# Designing a minibinder against a DUF6894 protein

The target is a DUF6894 domain-containing protein from Microvirga sp. VF16.

Target sequence: MPRYFFDIREGLGFRPDRAGEEFEDLGSAKAHAVGLAGEIAKAMPLEPSNHVVIVEVCNESKERLITVTVSLWFERAQVEDQPAQPWSA

Starting binder sequence: SPRPLRFQDADGREYVARIRNGEILVRRASDLDAPPLYRFPIESPDDEHAFDLANTSVVLFLRDGWLGAMTVPR

All structures and binding effects here are computed rather than measured.

## Mutant 1: Q8E and M70L

Problem: The starting binder is the first template. Its strand residues Gln8 and Met70 touch the target, Gln8 at Trp73 and Met70 at Val70 and Leu72. Are Q8E and M70L predicted to strengthen binding?

Solution: Yes, they are, and this mutant becomes the template. Glu8 stays against Trp73, while Leu70 keeps methionine's contacts and adds the target's Gly38 and Lys42. The binder's Glu48 gains a salt bridge to Lys42, though contacts with the target's Glu80 disappear. Branched leucine may fit better between the target's helix and strand, but neither mutation is isolated.

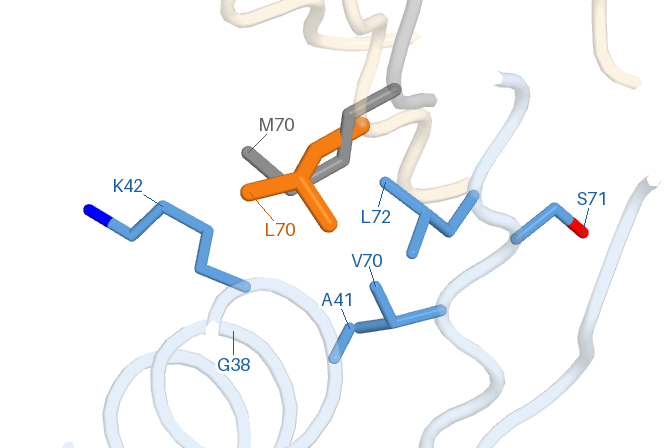
M70L near the target's Gly38, Lys42, Val70 and Leu72, with the old side chain gray, the new one orange and target residues blue. Dashes in these pictures mark polar contacts in a single prediction; the discussion ignores those that don't recur across predictions.

## Mutant 2: F61M and G68P

Problem: On neighboring binder strands, Phe61 contacts the target's Lys42, Leu72 and Phe74, and Gly68 grazes Trp73 and Phe74. Can F61M with G68P be regarded as beneficial for predicted binding?

Solution: No, the pair is highly detrimental, and no reliable complex emerges. Proline lacks a backbone NH and may distort the strand that pairs with the target, although losing the aromatic ring could also matter.

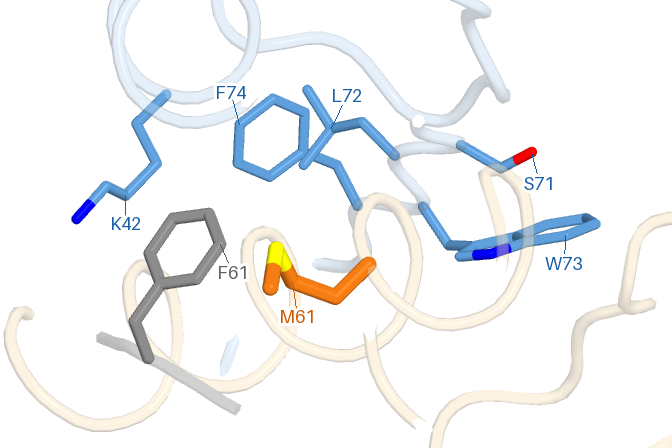
F61M laid onto the template's pose, near the target's Lys42, Leu72 and Phe74.

## Mutant 3: W66Y

Problem: The binder's Trp66 lies between the target's Leu46–Pro48 loop and its Phe74–Arg76 strand. Is predicted binding tighter, looser or the same with W66Y?

Solution: Looser. Tyr66 touches the same residues and adds a hydrogen bond to the Leu46 backbone, but the binder's Glu48 loses its salt bridge. Contacts with the target's Glu80 return without rescuing it. The smaller ring probably covers this patch less fully.

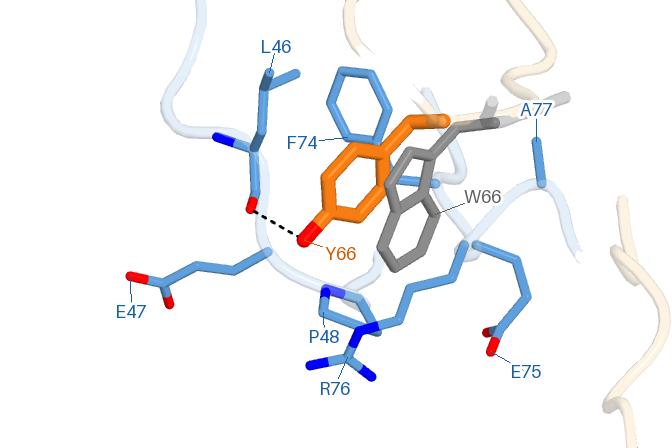
W66Y beside the target's Leu46, Pro48, Phe74 and Arg76.

## Mutant 4: G65I and W66V

Problem: The binder's loop residue Gly65 makes a backbone hydrogen bond with the target's Ala77, next to the broad contact of Trp66. Are G65I and W66V expected to let the binder engage more strongly?

Solution: No, far less strongly, with no credible pose. Valine probably cannot replace tryptophan's large surface, and isoleucine may strain the turn. Their effects cannot be separated.

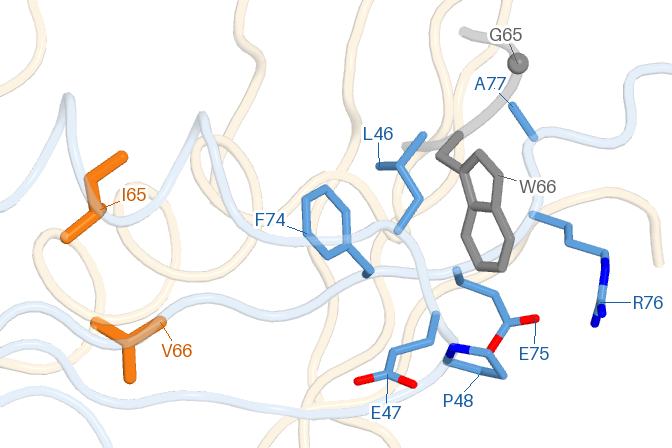
G65I and W66V laid onto the template's pose, near the target's Leu46, Phe74 and Ala77.

## Mutant 5: R6F and I19M

Problem: On the binder's first two strands, Arg6 only brushes the target's Trp73, and Ile19 rests against Ala77 and Val79. Do R6F and I19M count as beneficial in the prediction?

Solution: No, they are very harmful, and the binder cannot be placed with confidence. Replacing a strand-favoring isoleucine may unsettle the sheet, but the contacts do not identify the cause.

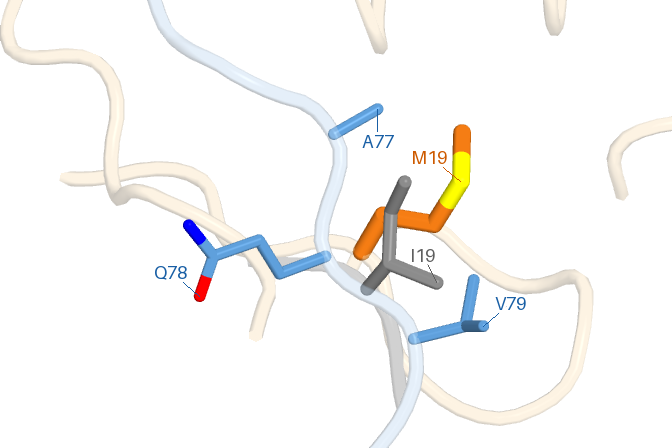
I19M laid onto the template's pose, near the target's Ala77 and Val79.

## Mutant 6: R3K and L5F

Problem: The binder's loop residue Arg3 grazes the target's Glu75 and Arg76, while Leu5 lies against Trp73, Phe74 and Glu75. Give a verdict on R3K with L5F: tighter, looser or the same predicted binding?

Solution: About the same, so the template stays. Phe5 keeps leucine's partners, and Lys3 just reaches the target's Gln78. Position 5 seems to accept a larger hydrophobic group without profiting from it.

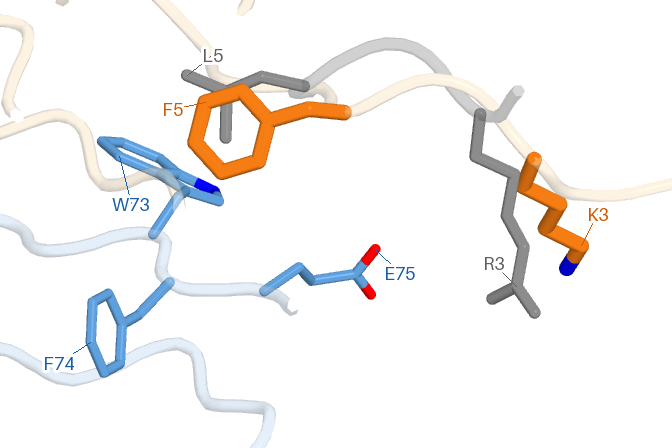
R3K and L5F with the target's Trp73, Phe74 and Glu75.

## Mutant 7: L5Y and D64N

Problem: The binder's Leu5 covers the target's Trp73–Glu75, and its loop residue Asp64 has only a glancing contact with Leu46. Will L5Y and D64N strengthen modelled engagement?

Solution: No, it is much weaker, and no dependable pose is found. Since phenylalanine is tolerated at position 5, ring size alone is an unlikely cause. Tyrosine's hydroxyl or the loss of aspartate's charge could be responsible.

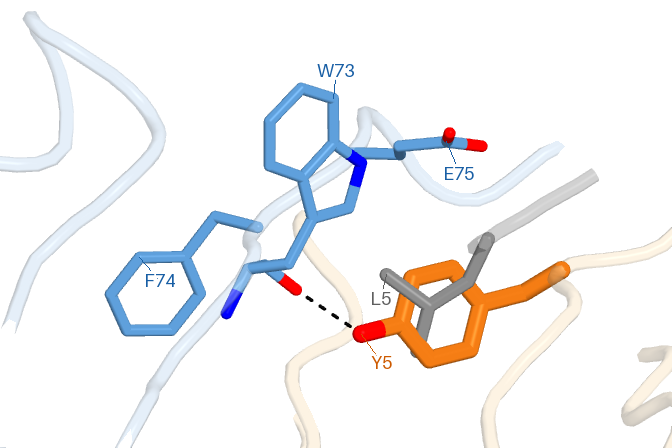
L5Y with the target's Trp73, Phe74 and Glu75.

## Mutant 8: E8Q and V59T

Problem: The binder's Glu8 touches the target's Trp73, while its strand residue Val59 has no lasting target contact. Is E8Q with V59T predicted to be beneficial?

Solution: No, it is inconsequential. Gln8 still meets Trp73 and Thr59 stays off the interface, although the binder's Leu70 loses the target's Leu72. Charge at position 8 appears unimportant, which suggests that M70L supplies the gain in mutant 1.

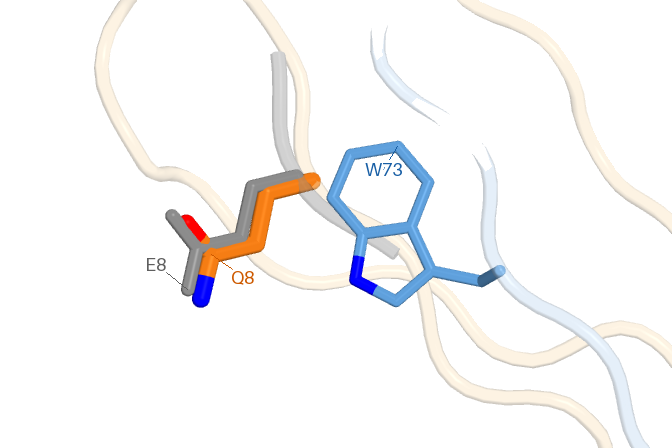
E8Q beside the target's Trp73.

## Mutant 9: G68V

Problem: Gly68, in the binder strand that pairs with the target, makes only faint contact with the target's Trp73 and Phe74. Does G68V make computed binding tighter, looser or the same?

Solution: Much tighter, and this mutant becomes the template. Val68 reaches the target's Leu46. The binder's Leu70 gains Ala41 and its Ile19 gains Asp81, while its Phe61 leaves Leu72 and Phe74. Valine probably fills a small hydrophobic gap, and its β-branched shape may steady the strand better than flexible glycine does.

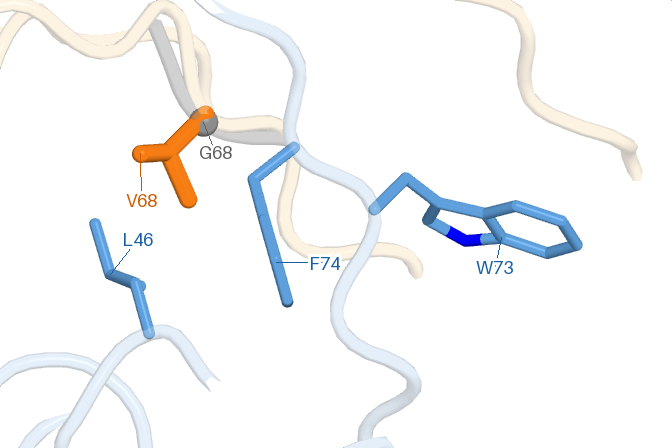
G68V with the target's Leu46, Trp73 and Phe74.

## Mutant 10: R6I

Problem: In the new template, the binder's Arg6 still hardly reaches the target's Trp73. Is R6I expected to make the binder engage more strongly?

Solution: No, about as strongly. Ile6 is just as marginal a contact, so a hydrophobic group here probably has little target surface to bury.

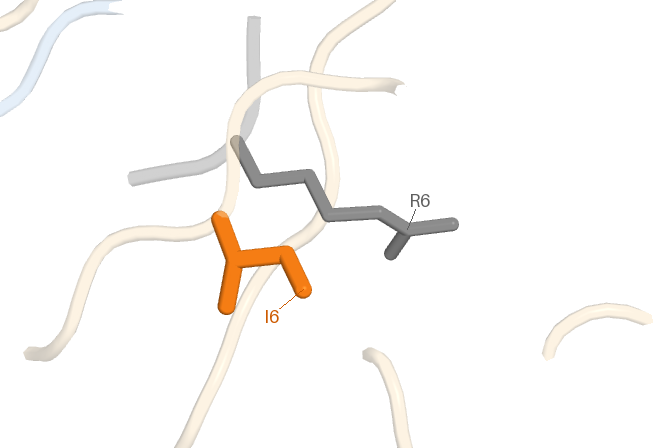
R6I, with no target residue close enough to be drawn.

## Mutant 11: R20E

Problem: The binder's strand residue Arg20 lightly touches the target's Asp81. Can the charge reversal R20E be considered beneficial for predicted engagement?

Solution: No, it makes little difference. Glu20 has no persistent contact, and the binder's Ile19 also leaves Asp81. This edge of the interface apparently contributes little.

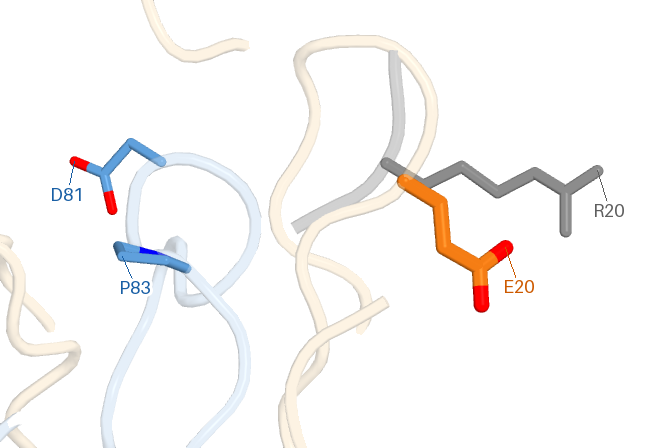
R20E near the target's Asp81 and Pro83.

## Mutant 12: L62M

Problem: The binder's strand residue Leu62 skims the target's Ala77. What is the predicted verdict on L62M: tighter, looser or the same?

Solution: Essentially the same. Met62 makes no regular target contact, and the exchange of similar hydrophobic side chains probably gives up little.

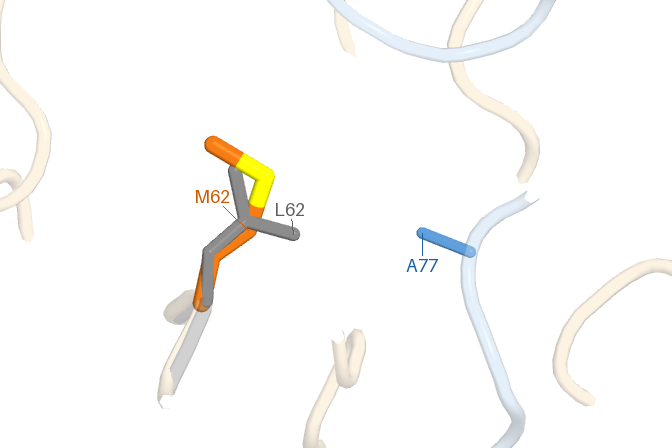
L62M near the target's Ala77.

## Mutant 13: R6K

Problem: The binder's Arg6 sits at the fringe of the target's Trp73. Will R6K, which keeps the positive charge, strengthen predicted binding?

Solution: No, it stays about level. Lys6 remains peripheral, while the target's Asp81 trades its contact with the binder's Ile19 for a salt bridge with Arg20. Like isoleucine, lysine is probably too far from the target to matter.

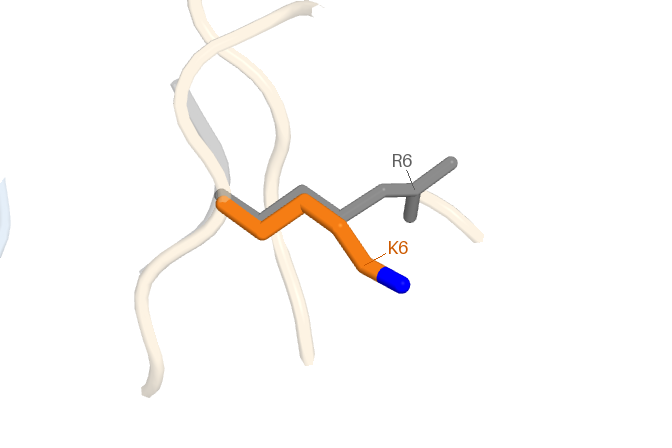
R6K, with no target residue near enough to appear.

## Mutant 14: R20E and V68F

Problem: The binder's Arg20 grazes the target's Asp81, and its Val68 sits against Leu46. Are R20E and V68F beneficial in the modelled complex?

Solution: No, they are severely detrimental, leaving no trustworthy pose. R20E alone is neutral, so V68F is the likely cause. A phenyl ring is probably too large for the space valine fills.

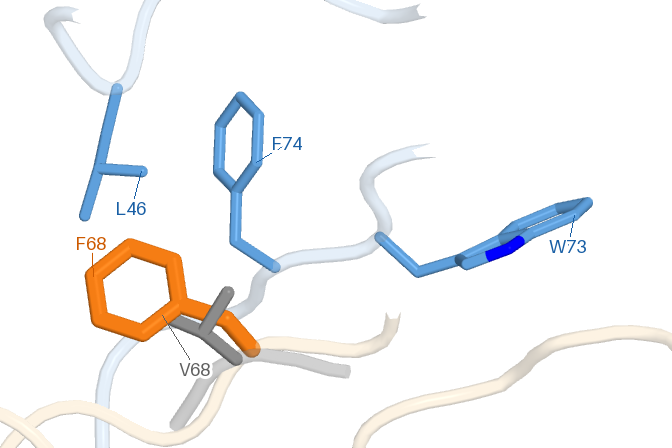
V68F laid onto the template's pose, near the target's Leu46, Trp73 and Phe74.

## Mutant 15: R3H and G65D

Problem: The binder's Arg3 now forms a salt bridge with the target's Glu75, and Gly65 bonds to the Ala77 backbone. With R3H and G65D, is predicted binding tighter, looser or the same?

Solution: About the same. His3 touches Glu75 without the salt bridge, while Asp65 keeps the backbone bond and pairs with the target's Arg76. The lost and gained charge pairs may cancel, or both may matter little.

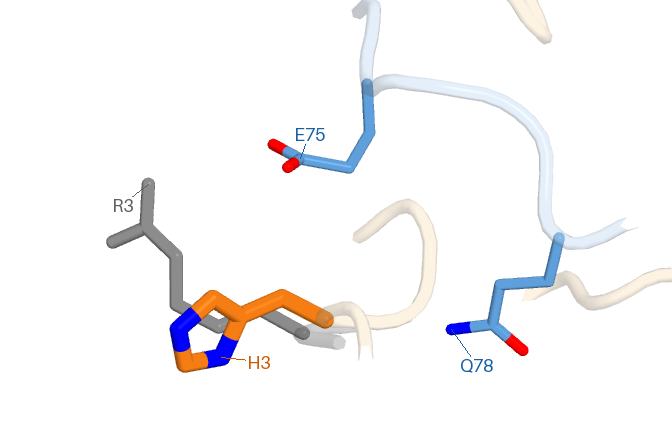
R3H near the target's Glu75 and Gln78.

## Mutant 16: W66Q

Problem: The binder's Trp66 spans the target's Leu46, Phe74, Glu75 and Arg76. Is W66Q predicted to give stronger engagement?

Solution: No, far weaker. Gln66 retains only Leu46, and other binder contacts with the target's Trp73, Gln78 and Asp81 are lost. Together with the tyrosine and valine mutants, this suggests that the site needs a large aromatic surface.

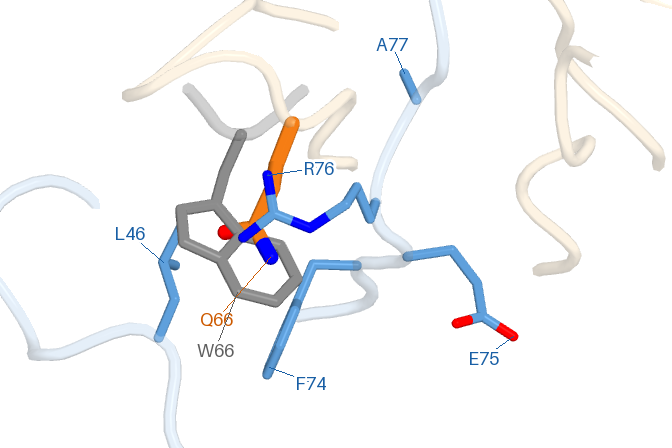
W66Q with the target's Leu46, Phe74, Glu75 and Arg76.

## Mutant 17: E48A and A69Q

Problem: The binder's loop residue Glu48 forms a salt bridge with the target's Lys42. Its Ala69 touches Trp73 and bonds to that residue's backbone. Can E48A with A69Q be expected to benefit binding?

Solution: No, the predicted effect is strongly detrimental. Ala48 loses Lys42, while Gln69 keeps both interactions with Trp73, which the binder's Glu8 no longer touches. The missing charge pair is a plausible cause, though glutamine may also crowd the area.

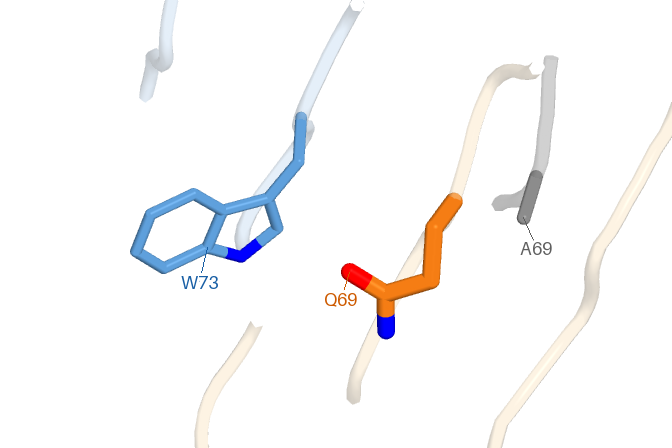
A69Q beside the target's Trp73.

## Mutant 18: L67F and V68Y

Problem: The binder's Leu67 makes a backbone hydrogen bond with the target's Glu75, and its Val68 contacts Leu46. Give a verdict on L67F with V68Y: tighter, looser or the same computed binding?

Solution: Much looser. Phe67 keeps the bond and adds the target's Ala77. Tyr68 meets Leu72 and Phe74 instead of Leu46, which the binder's Trp66 also loses. As with V68F, a ring at position 68 may push the target's loop away, although L67F could contribute.

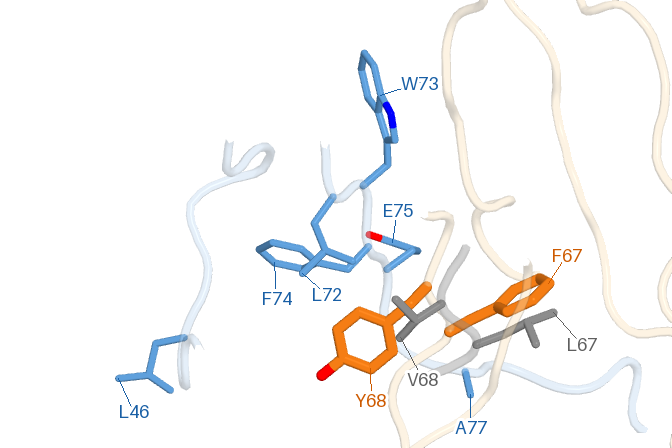
L67F and V68Y among the target's Leu46, Leu72, Phe74 and Ala77.

## Mutant 19: E48L

Problem: The binder's Glu48 lies against the target's Lys42 and pairs with its positive charge. Will E48L let the modelled binder engage more strongly?

Solution: No, much less strongly. Leu48 has no stable target contact, and the binder's Leu70 loses the target's Ala41. With alanine also faring poorly here, the salt bridge probably helps hold the binder against the target's helix.

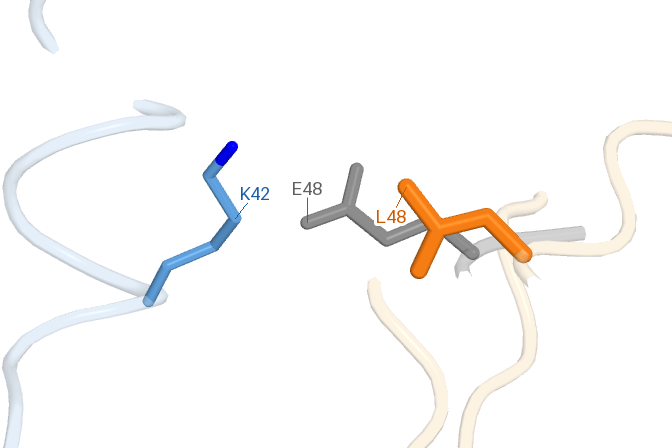
E48L near the target's Lys42.

## The best design

Mutant 9 is the best overall, carrying Q8E, M70L and G68V. Its interface is modelled with confidence, and its predicted binding is far better than that of the starting binder.

Final binder sequence: SPRPLRFEDADGREYVARIRNGEILVRRASDLDAPPLYRFPIESPDDEHAFDLANTSVVLFLRDGWLVALTVPR

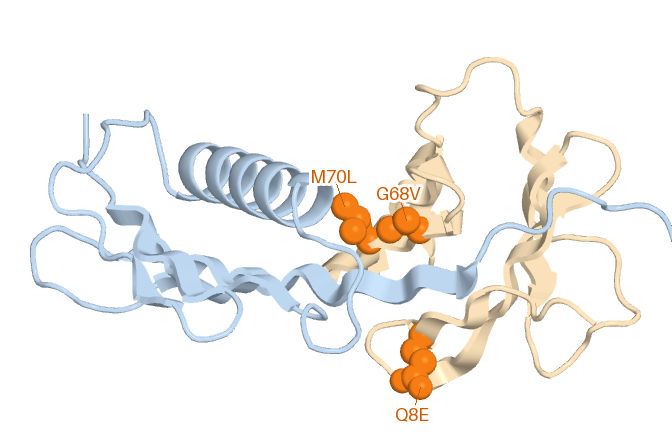
The whole final complex, with the target pale blue, the binder pale orange and side chains that differ from the start shown as orange spheres.

## What this target wants

The predictions favor a binder that pairs with the target's strand. Binder residues 65, 67, 69 and 71 make backbone hydrogen bonds to the target's Ala77, Glu75, Trp73 and Ser71, and the side chains between them carry much of the packing.

Binder position 66 does best with tryptophan, spanning the target's Leu46 and Phe74–Arg76. Position 68 favors a compact hydrophobic residue, valine, against Leu46. Leucine appears to suit position 70, between the target's helix at Ala41 and Lys42 and its strand at Val70 and Leu72. Position 48 favors a negative charge, with glutamate facing Lys42. The binder's Leu5, Phe7 and Ala69 pack around the target's Trp73, whereas the substitutions tolerated at binder positions 3, 6, 8, 20 and 62 bring no predicted gain.

The predictions argue against shrinking the binder's Trp66, removing the charge of its Glu48, or putting an aromatic ring or, probably, proline at position 68.